# Reading a nanobody interface on a Halanaerobium ABC transporter related protein

The nanobody covers a mostly helical surface of this Halanaerobium protein, where leucines and isoleucines lie among charged side chains. Nothing is tested at the bench: all structures and binding effects are model predictions.

Target: MLEIKNLDFYYNRDKILNKINFQAKKGEFISLLGANGSGKTTFLKCIQGLLTPKEGKILIDGENIIQLSKKEIARKISVVPQENKNIFAYEVLDMVVMGINPWLSFTEHPSQADYQKAEKILEHLGVEELKSKNYNQISGGERQLVLIARALMQKTDILLLDEPNSHLDFKNVHLMMEIMRDLSYKNKTIITALHDPNLAYNYSDKVIILKKGKILAAGAVEKVMTAANLSSAYDFNIQKSKPDFSLKFKPAQTFKKKA

Starting nanobody: QVQLVESGGGSAQPGGSLRLSCAVSGSNLSLSIVGWFRQAPGKQRELVARINSASGSTNYADSVKGRFTISRDNGWNTVYLQSNSLKPEDSAVYYCNVERLDFATLPPYNYWGQGTQVTVSS

This is the structural model for those sequences.
Amino acid sequence: MLEIKNLDFYYNRDKILNKINFQAKKGEFISLLGANGSGKTTFLKCIQGLLTPKEGKILIDGENIIQLSKKEIARKISVVPQENKNIFAYEVLDMVVMGINPWLSFTEHPSQADYQKAEKILEHLGVEELKSKNYNQISGGERQLVLIARALMQKTDILLLDEPNSHLDFKNVHLMMEIMRDLSYKNKTIITALHDPNLAYNYSDKVIILKKGKILAAGAVEKVMTAANLSSAYDFNIQKSKPDFSLKFKPAQTFKKKA
Amino acid sequence: QVQLVESGGGSAQPGGSLRLSCAVSGSNLSLSIVGWFRQAPGKQRELVARINSASGSTNYADSVKGRFTISRDNGWNTVYLQSNSLKPEDSAVYYCNVERLDFATLPPYNYWGQGTQVTVSS
Repeated sequence: MLEIKNLDFYYNRDKILNKINFQAKKGEFISLLGANGSGKTTFLKCIQGLLTPKEGKILIDGENIIQLSKKEIARKISVVPQENKNIFAYEVLDMVVMGINPWLSFTEHPSQADYQKAEKILEHLGVEELKSKNYNQISGGERQLVLIARALMQKTDILLLDEPNSHLDFKNVHLMMEIMRDLSYKNKTIITALHDPNLAYNYSDKVIILKKGKILAAGAVEKVMTAANLSSAYDFNIQKSKPDFSLKFKPAQTFKKKA
Repeated sequence: QVQLVESGGGSAQPGGSLRLSCAVSGSNLSLSIVGWFRQAPGKQRELVARINSASGSTNYADSVKGRFTISRDNGWNTVYLQSNSLKPEDSAVYYCNVERLDFATLPPYNYWGQGTQVTVSS
């Protein structure tokens, strides 16, 4: 279980997060919405221990993350970052296998079984032919799938994703969301920053809407994702429409676990 | 629960054709690798054809390449094997297979149909 209590964060003198309070239960699928600059990436970086908040605390299973080493946090939280063009020089398969590094002692190397698991993930994501290619020479969408595969290898209870669909076509967006839904049914806690409110509405248990570093609204999807809340969050007249013509995919049968 | 029901088996003459179908219920095929295997009497079960649902890539055993075609109807959750230019050595029980990955724990696991008999006259 993840708990966030009175979280404040500053970049220099700019207050980016302001008195954030939130609780995530095991197996919840949580979407984080808000305009650019609302604090979504900063919020995720605080949870993973990359940014130290000025005030408040973040608890994983009752333990304050400030008291955990980077390796201990990496055994509890996996991260799919926003894709970065400056990553160097690894083959795709090696990149995926690196997800187990938090579980290795200083002198250990990944086993042949670990490489076989990484290959299986790539196969089921439909990108096995990329395994020997240079990570920097594949498409942005392909790089995003590789980052997801790496996070899956880490096998943690909490998975954080920062706009993971930004380079994916619509098929791969839905593939990714289905994987995340399946993980949540198996007691993984998912927190994903999304720019498309429709994905949040269709896939999430809970939504957090951020505006200017504050929670504008948080809770069950149906209660939080209203026209009023979305219009306020984005400073734009947003209305729910009854789509007569939209690309809605019939969701596959999914296992749903009651919280 | 995932259930697989094969159909379309039966008898054929050499050079004939059969279309095998596998109806899949209780599962999302978009996260699956789906295939056909066959087993002749006294032999081990062998791969015939596979299709990766995520990429659309297909793979065929050398013995059936160019004669058999695997396909999928995502809207109906059905996988097909079009079996052309049948030979007596194609006689076997044909099984539908769905392979999935448990993304949380990472072992692959498989579902199998009951099989449908294909018999090609010698």

Numbering runs sequentially along each chain, without an antibody scheme. Every mutation is in the nanobody, and each mutant is built on and compared with the working design, the best so far.

## 1. L101->K

L101 in CDR3 rests against target K120, I121 and H124. Does L101->K improve, impair or maintain predicted binding?

It is predicted to impair binding severely. No reliable pose emerges, but a positive charge plausibly suits neither greasy I121 nor neighboring K120.

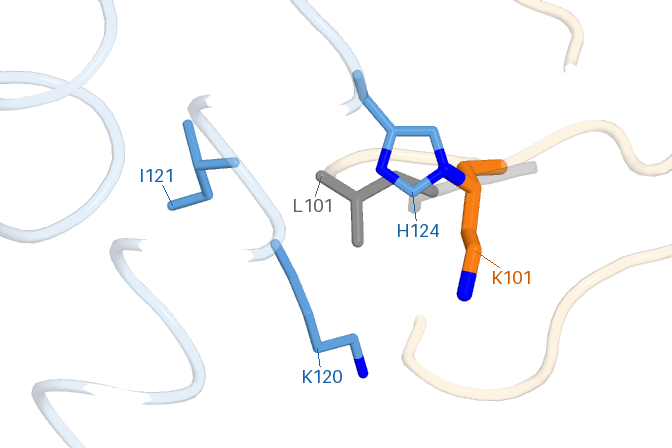
L101->K near target K120, I121 and H124, with the old side chain gray, the new one orange and target residues blue. These views use one predicted model apiece and draw its polar contacts as dashes; only those that persist from model to model count as bonds in the text.

## 2. S30->N

S30 in CDR1 hydrogen-bonds to target E178. Is S30->N an upgrade?

Yes, it is a predicted upgrade and joins the working design. Asparagine makes a hydrogen bond to the same partner, so the contacts leave the gain largely unexplained.

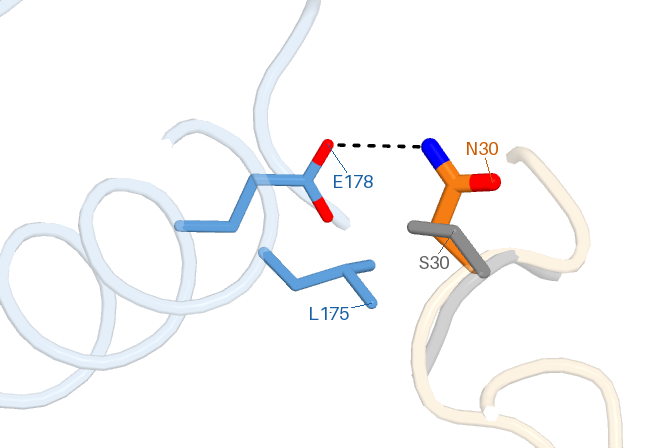
S30->N near target L175 and E178.

## 3. F103->V

F103 in CDR3 lies against target L152 and I179. Does F103->V raise, lower or preserve predicted binding?

It lowers predicted binding sharply. Valine instead meets target L183, K186 and K188, and the nanobody's D102 and A104 stop packing against K186. Valine is probably too short for the ring's hydrophobic site.

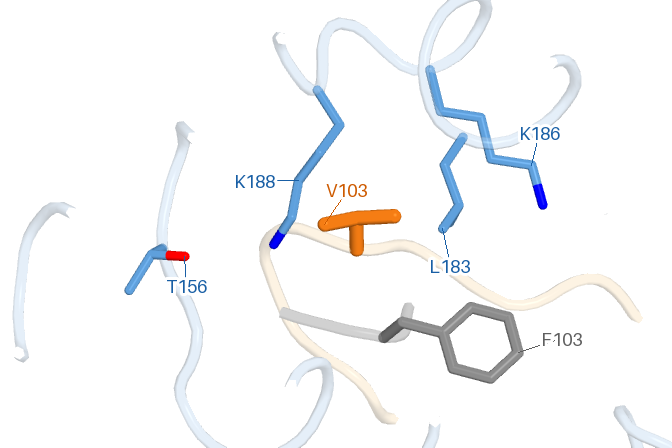
F103->V near target L183, K186 and K188, with the old binder overlaid on the new pose.

## 4. S32->A and R100->K

S32 in CDR1 has no steady contact, while R100 in CDR3 touches target A252. Do these mutations strengthen or weaken the modelled complex?

They strengthen it in the model, and both are kept. Each new residue only grazes target H124, but the backbone of nanobody L31 gains a hydrogen bond to that histidine. CDR1 may sit better, though neither mutation can be credited alone.

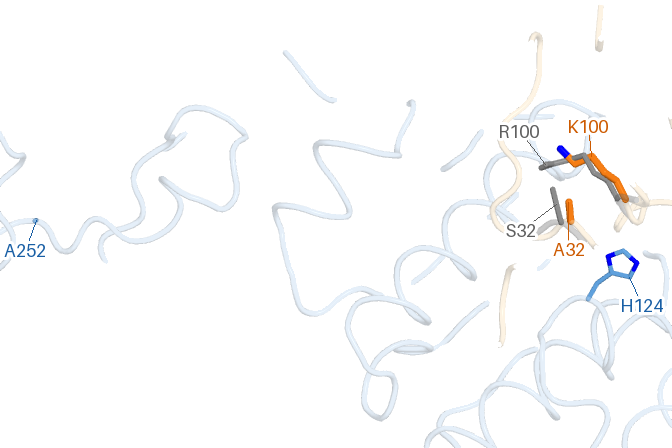
S32->A and R100->K near target H124 and A252.

## 5. A104->T

A104 in CDR3 sits against target K186. Does A104->T improve, impair or maintain predicted binding?

It is expected to impair binding. Threonine merely brushes target K155, L183 and K186, suggesting that its branched side chain fits less snugly than a methyl group.

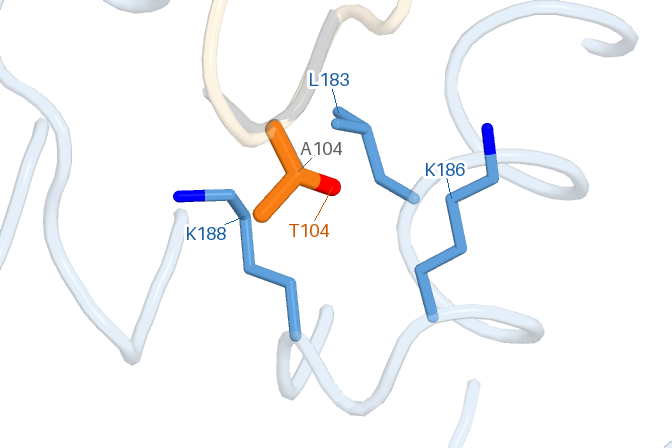
A104->T near target L183, K186 and K188.

## 6. L31->R and S55->D

L31 in CDR1 contacts target L175 and I179 and bonds to H124 through its backbone. S55 in CDR2 touches target G126. Is this pair an upgrade?

No, it is a large predicted downgrade. Arginine lies along L175, E178 and I179, and aspartate stays on G126, but the hydrogen bonds from nanobody positions 30 and 31 disappear. Charge on a hydrophobic patch may be costly, although either mutation could be responsible.

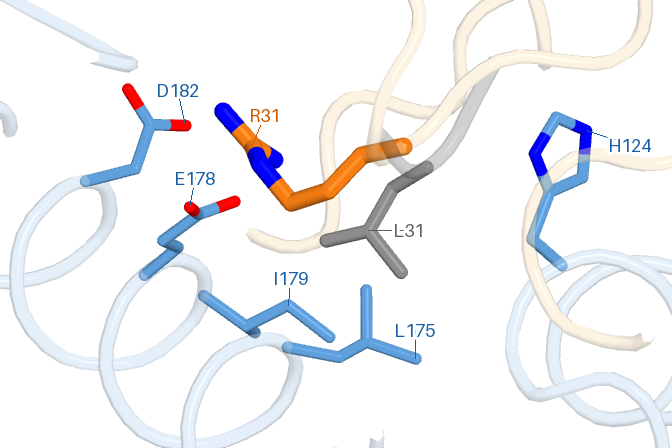
L31->R near target H124, L175, E178 and I179.

## 7. R50->Y and D102->G

R50 in CDR2 forms a salt bridge with target E123, close to like-charged K120. D102 in CDR3 forms one with target K186. Do these mutations raise, lower or preserve predicted binding?

They lower predicted binding greatly, leaving no trustworthy pose. Removing both charges may cost the salt bridges, and glycine may loosen the loop, but the effects cannot be separated.

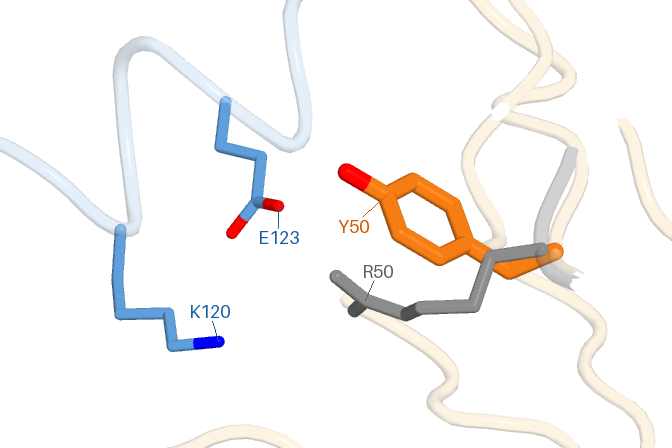
R50->Y near target K120 and E123, with the mutant overlaid on the earlier design's pose.

## 8. L101->N

L101 spans target K120, I121 and H124. Does L101->N strengthen or weaken the modelled complex?

It weakens the modelled complex greatly. Asparagine keeps only H124. Since it is uncharged and near leucine's size, the result suggests that this site needs hydrophobic character.

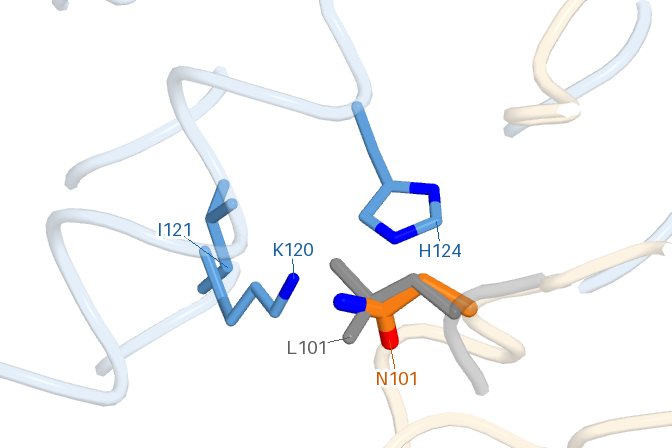
L101->N near target K120, I121 and H124.

## 9. P107->E

P107 in CDR3 has no lasting target contact. Does P107->E improve, impair or maintain predicted binding?

It is predicted to improve binding and enters the working design. Glutamate forms a salt bridge with target K117, and nanobody L106 gains packing against that lysine. The added charge pairing probably explains the benefit.

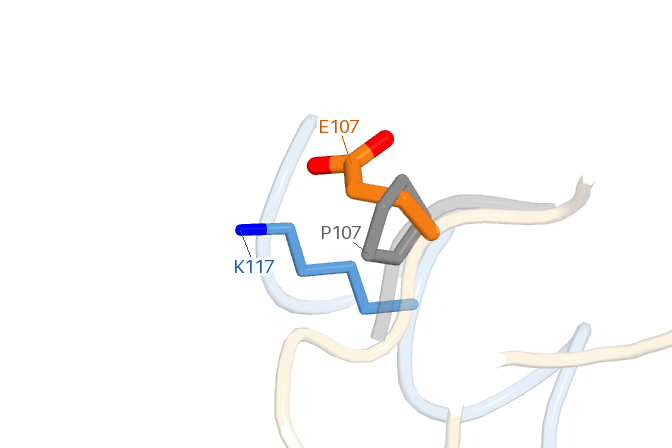
P107->E near target K117.

## 10. N30->G

N30 hydrogen-bonds to and leans on target E178. Is N30->G an upgrade?

No, it is a predicted sideways move, so N30 stays. Glycine only skims target L175, while nanobody L31 picks up target L125. The E178 bond appears dispensable, perhaps because the loop compensates.

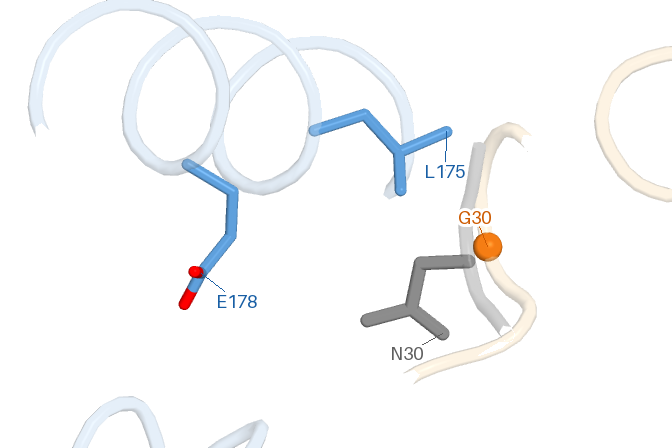
N30->G near target L175 and E178.

## 11. N30->D and R50->Y

N30 bonds to target E178, and R50 pairs with target E123. Do these mutations raise, lower or preserve predicted binding?

They lower predicted binding. Aspartate bonds to target H174 instead, and tyrosine finds no steady partner. Repulsion from E178, the lost salt bridge, or both could be the cause.

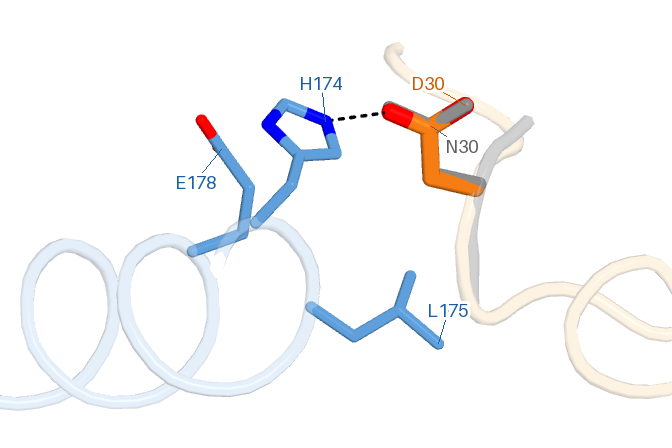
N30->D near target H174, L175 and E178.

## 12. S55->F

S55 in CDR2 touches target G126. Does S55->F strengthen or weaken the modelled complex?

It weakens the complex in the model. The ring reaches target L125, G126, K171, N172 and L175, so lost contact does not explain the drop. A wider footprint need not mean a better fit.

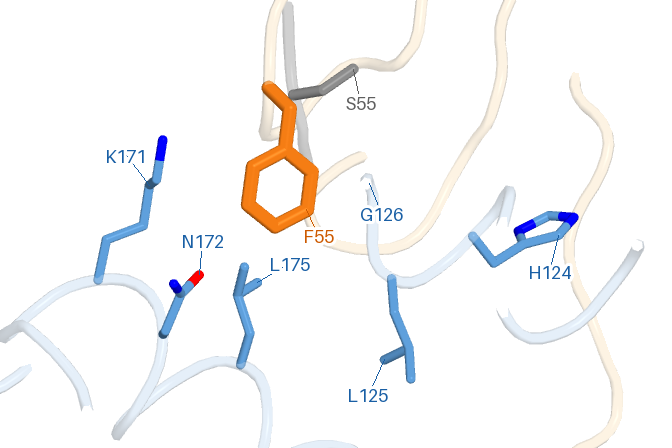
S55->F near target L125, G126, K171, N172 and L175.

## 13. T105->S

The backbone of T105 in CDR3 hydrogen-bonds to target K155. Does T105->S improve, impair or maintain predicted binding?

It is expected to maintain binding, and T105 stays. Serine keeps the backbone bond, so threonine's extra methyl seems unimportant.

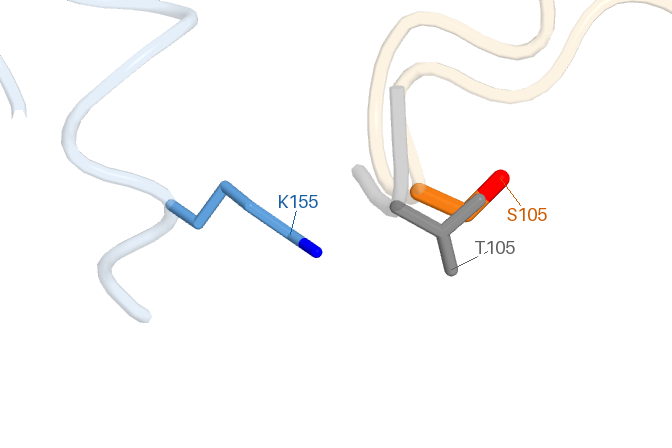
T105->S near target K155.

## 14. F103->P

F103 now nestles against target L152, I179 and L183. Is F103->P an upgrade?

No, it is a predicted downgrade. Proline retains only L183, and CDR1 loses its hydrogen bonds to target E178 and H124. Like valine, proline seems too small to replace the aromatic ring.

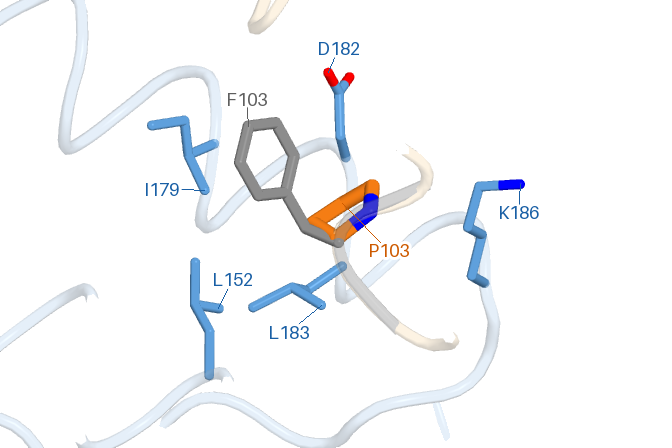
F103->P near target L152, I179 and L183.

## 15. L101->I

L101 lies across target K120, I121 and H124. Does L101->I raise, lower or preserve predicted binding?

It roughly preserves predicted binding, and L101 stays. Isoleucine keeps the same partners, supporting the idea that hydrophobicity matters more here than exact shape.

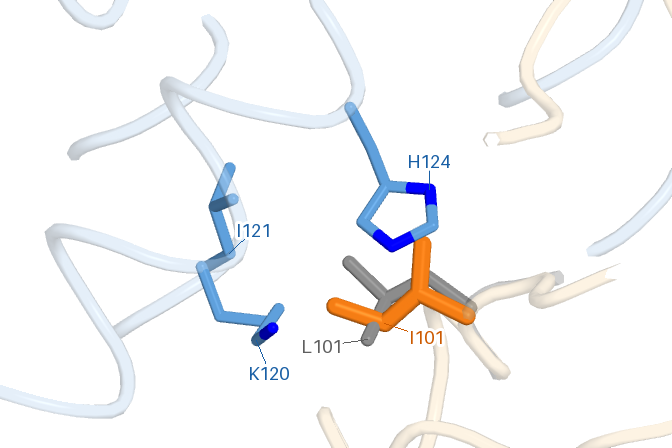
L101->I near target K120, I121 and H124.

## The resulting design

The best design carries S30->N, S32->A, R100->K and P107->E. Its modelled interface is confident, and its predicted binding is far better than the starting nanobody's.

Final nanobody: QVQLVESGGGSAQPGGSLRLSCAVSGSNLNLAIVGWFRQAPGKQRELVARINSASGSTNYADSVKGRFTISRDNGWNTVYLQSNSLKPEDSAVYYCNVEKLDFATLEPYNYWGQGTQVTVSS

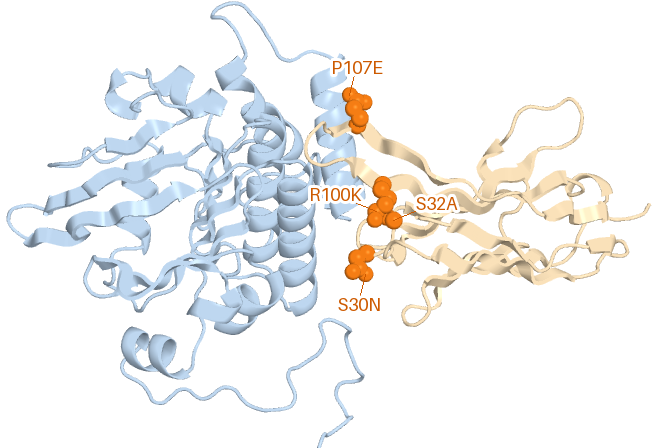
The final complex, with the target pale blue, the nanobody pale orange and side chains that differ from the start as orange spheres.

## What this target wants

The predictions favor a hydrophobic core supplied by CDR3: leucine or isoleucine at 101 against target K120, I121 and H124, and phenylalanine at 103 against target L152, I179 and L183. Nanobody L31 and L106 extend that packing, though neither is changed alone.

Around the core, they favor glutamate at 107 facing target K117, and A32 with K100 as a pair. Keeping nanobody R50 opposite target E123 and D102 beside target K186 looks prudent, although both are changed only in combinations. Position 30 accepts asparagine or glycine, and 105 threonine or serine.

The predictions argue against polar or charged residues at 101, small replacements at 103, threonine at 104, a bulky ring at 55, and the combination of arginine at 31 with aspartate at 55.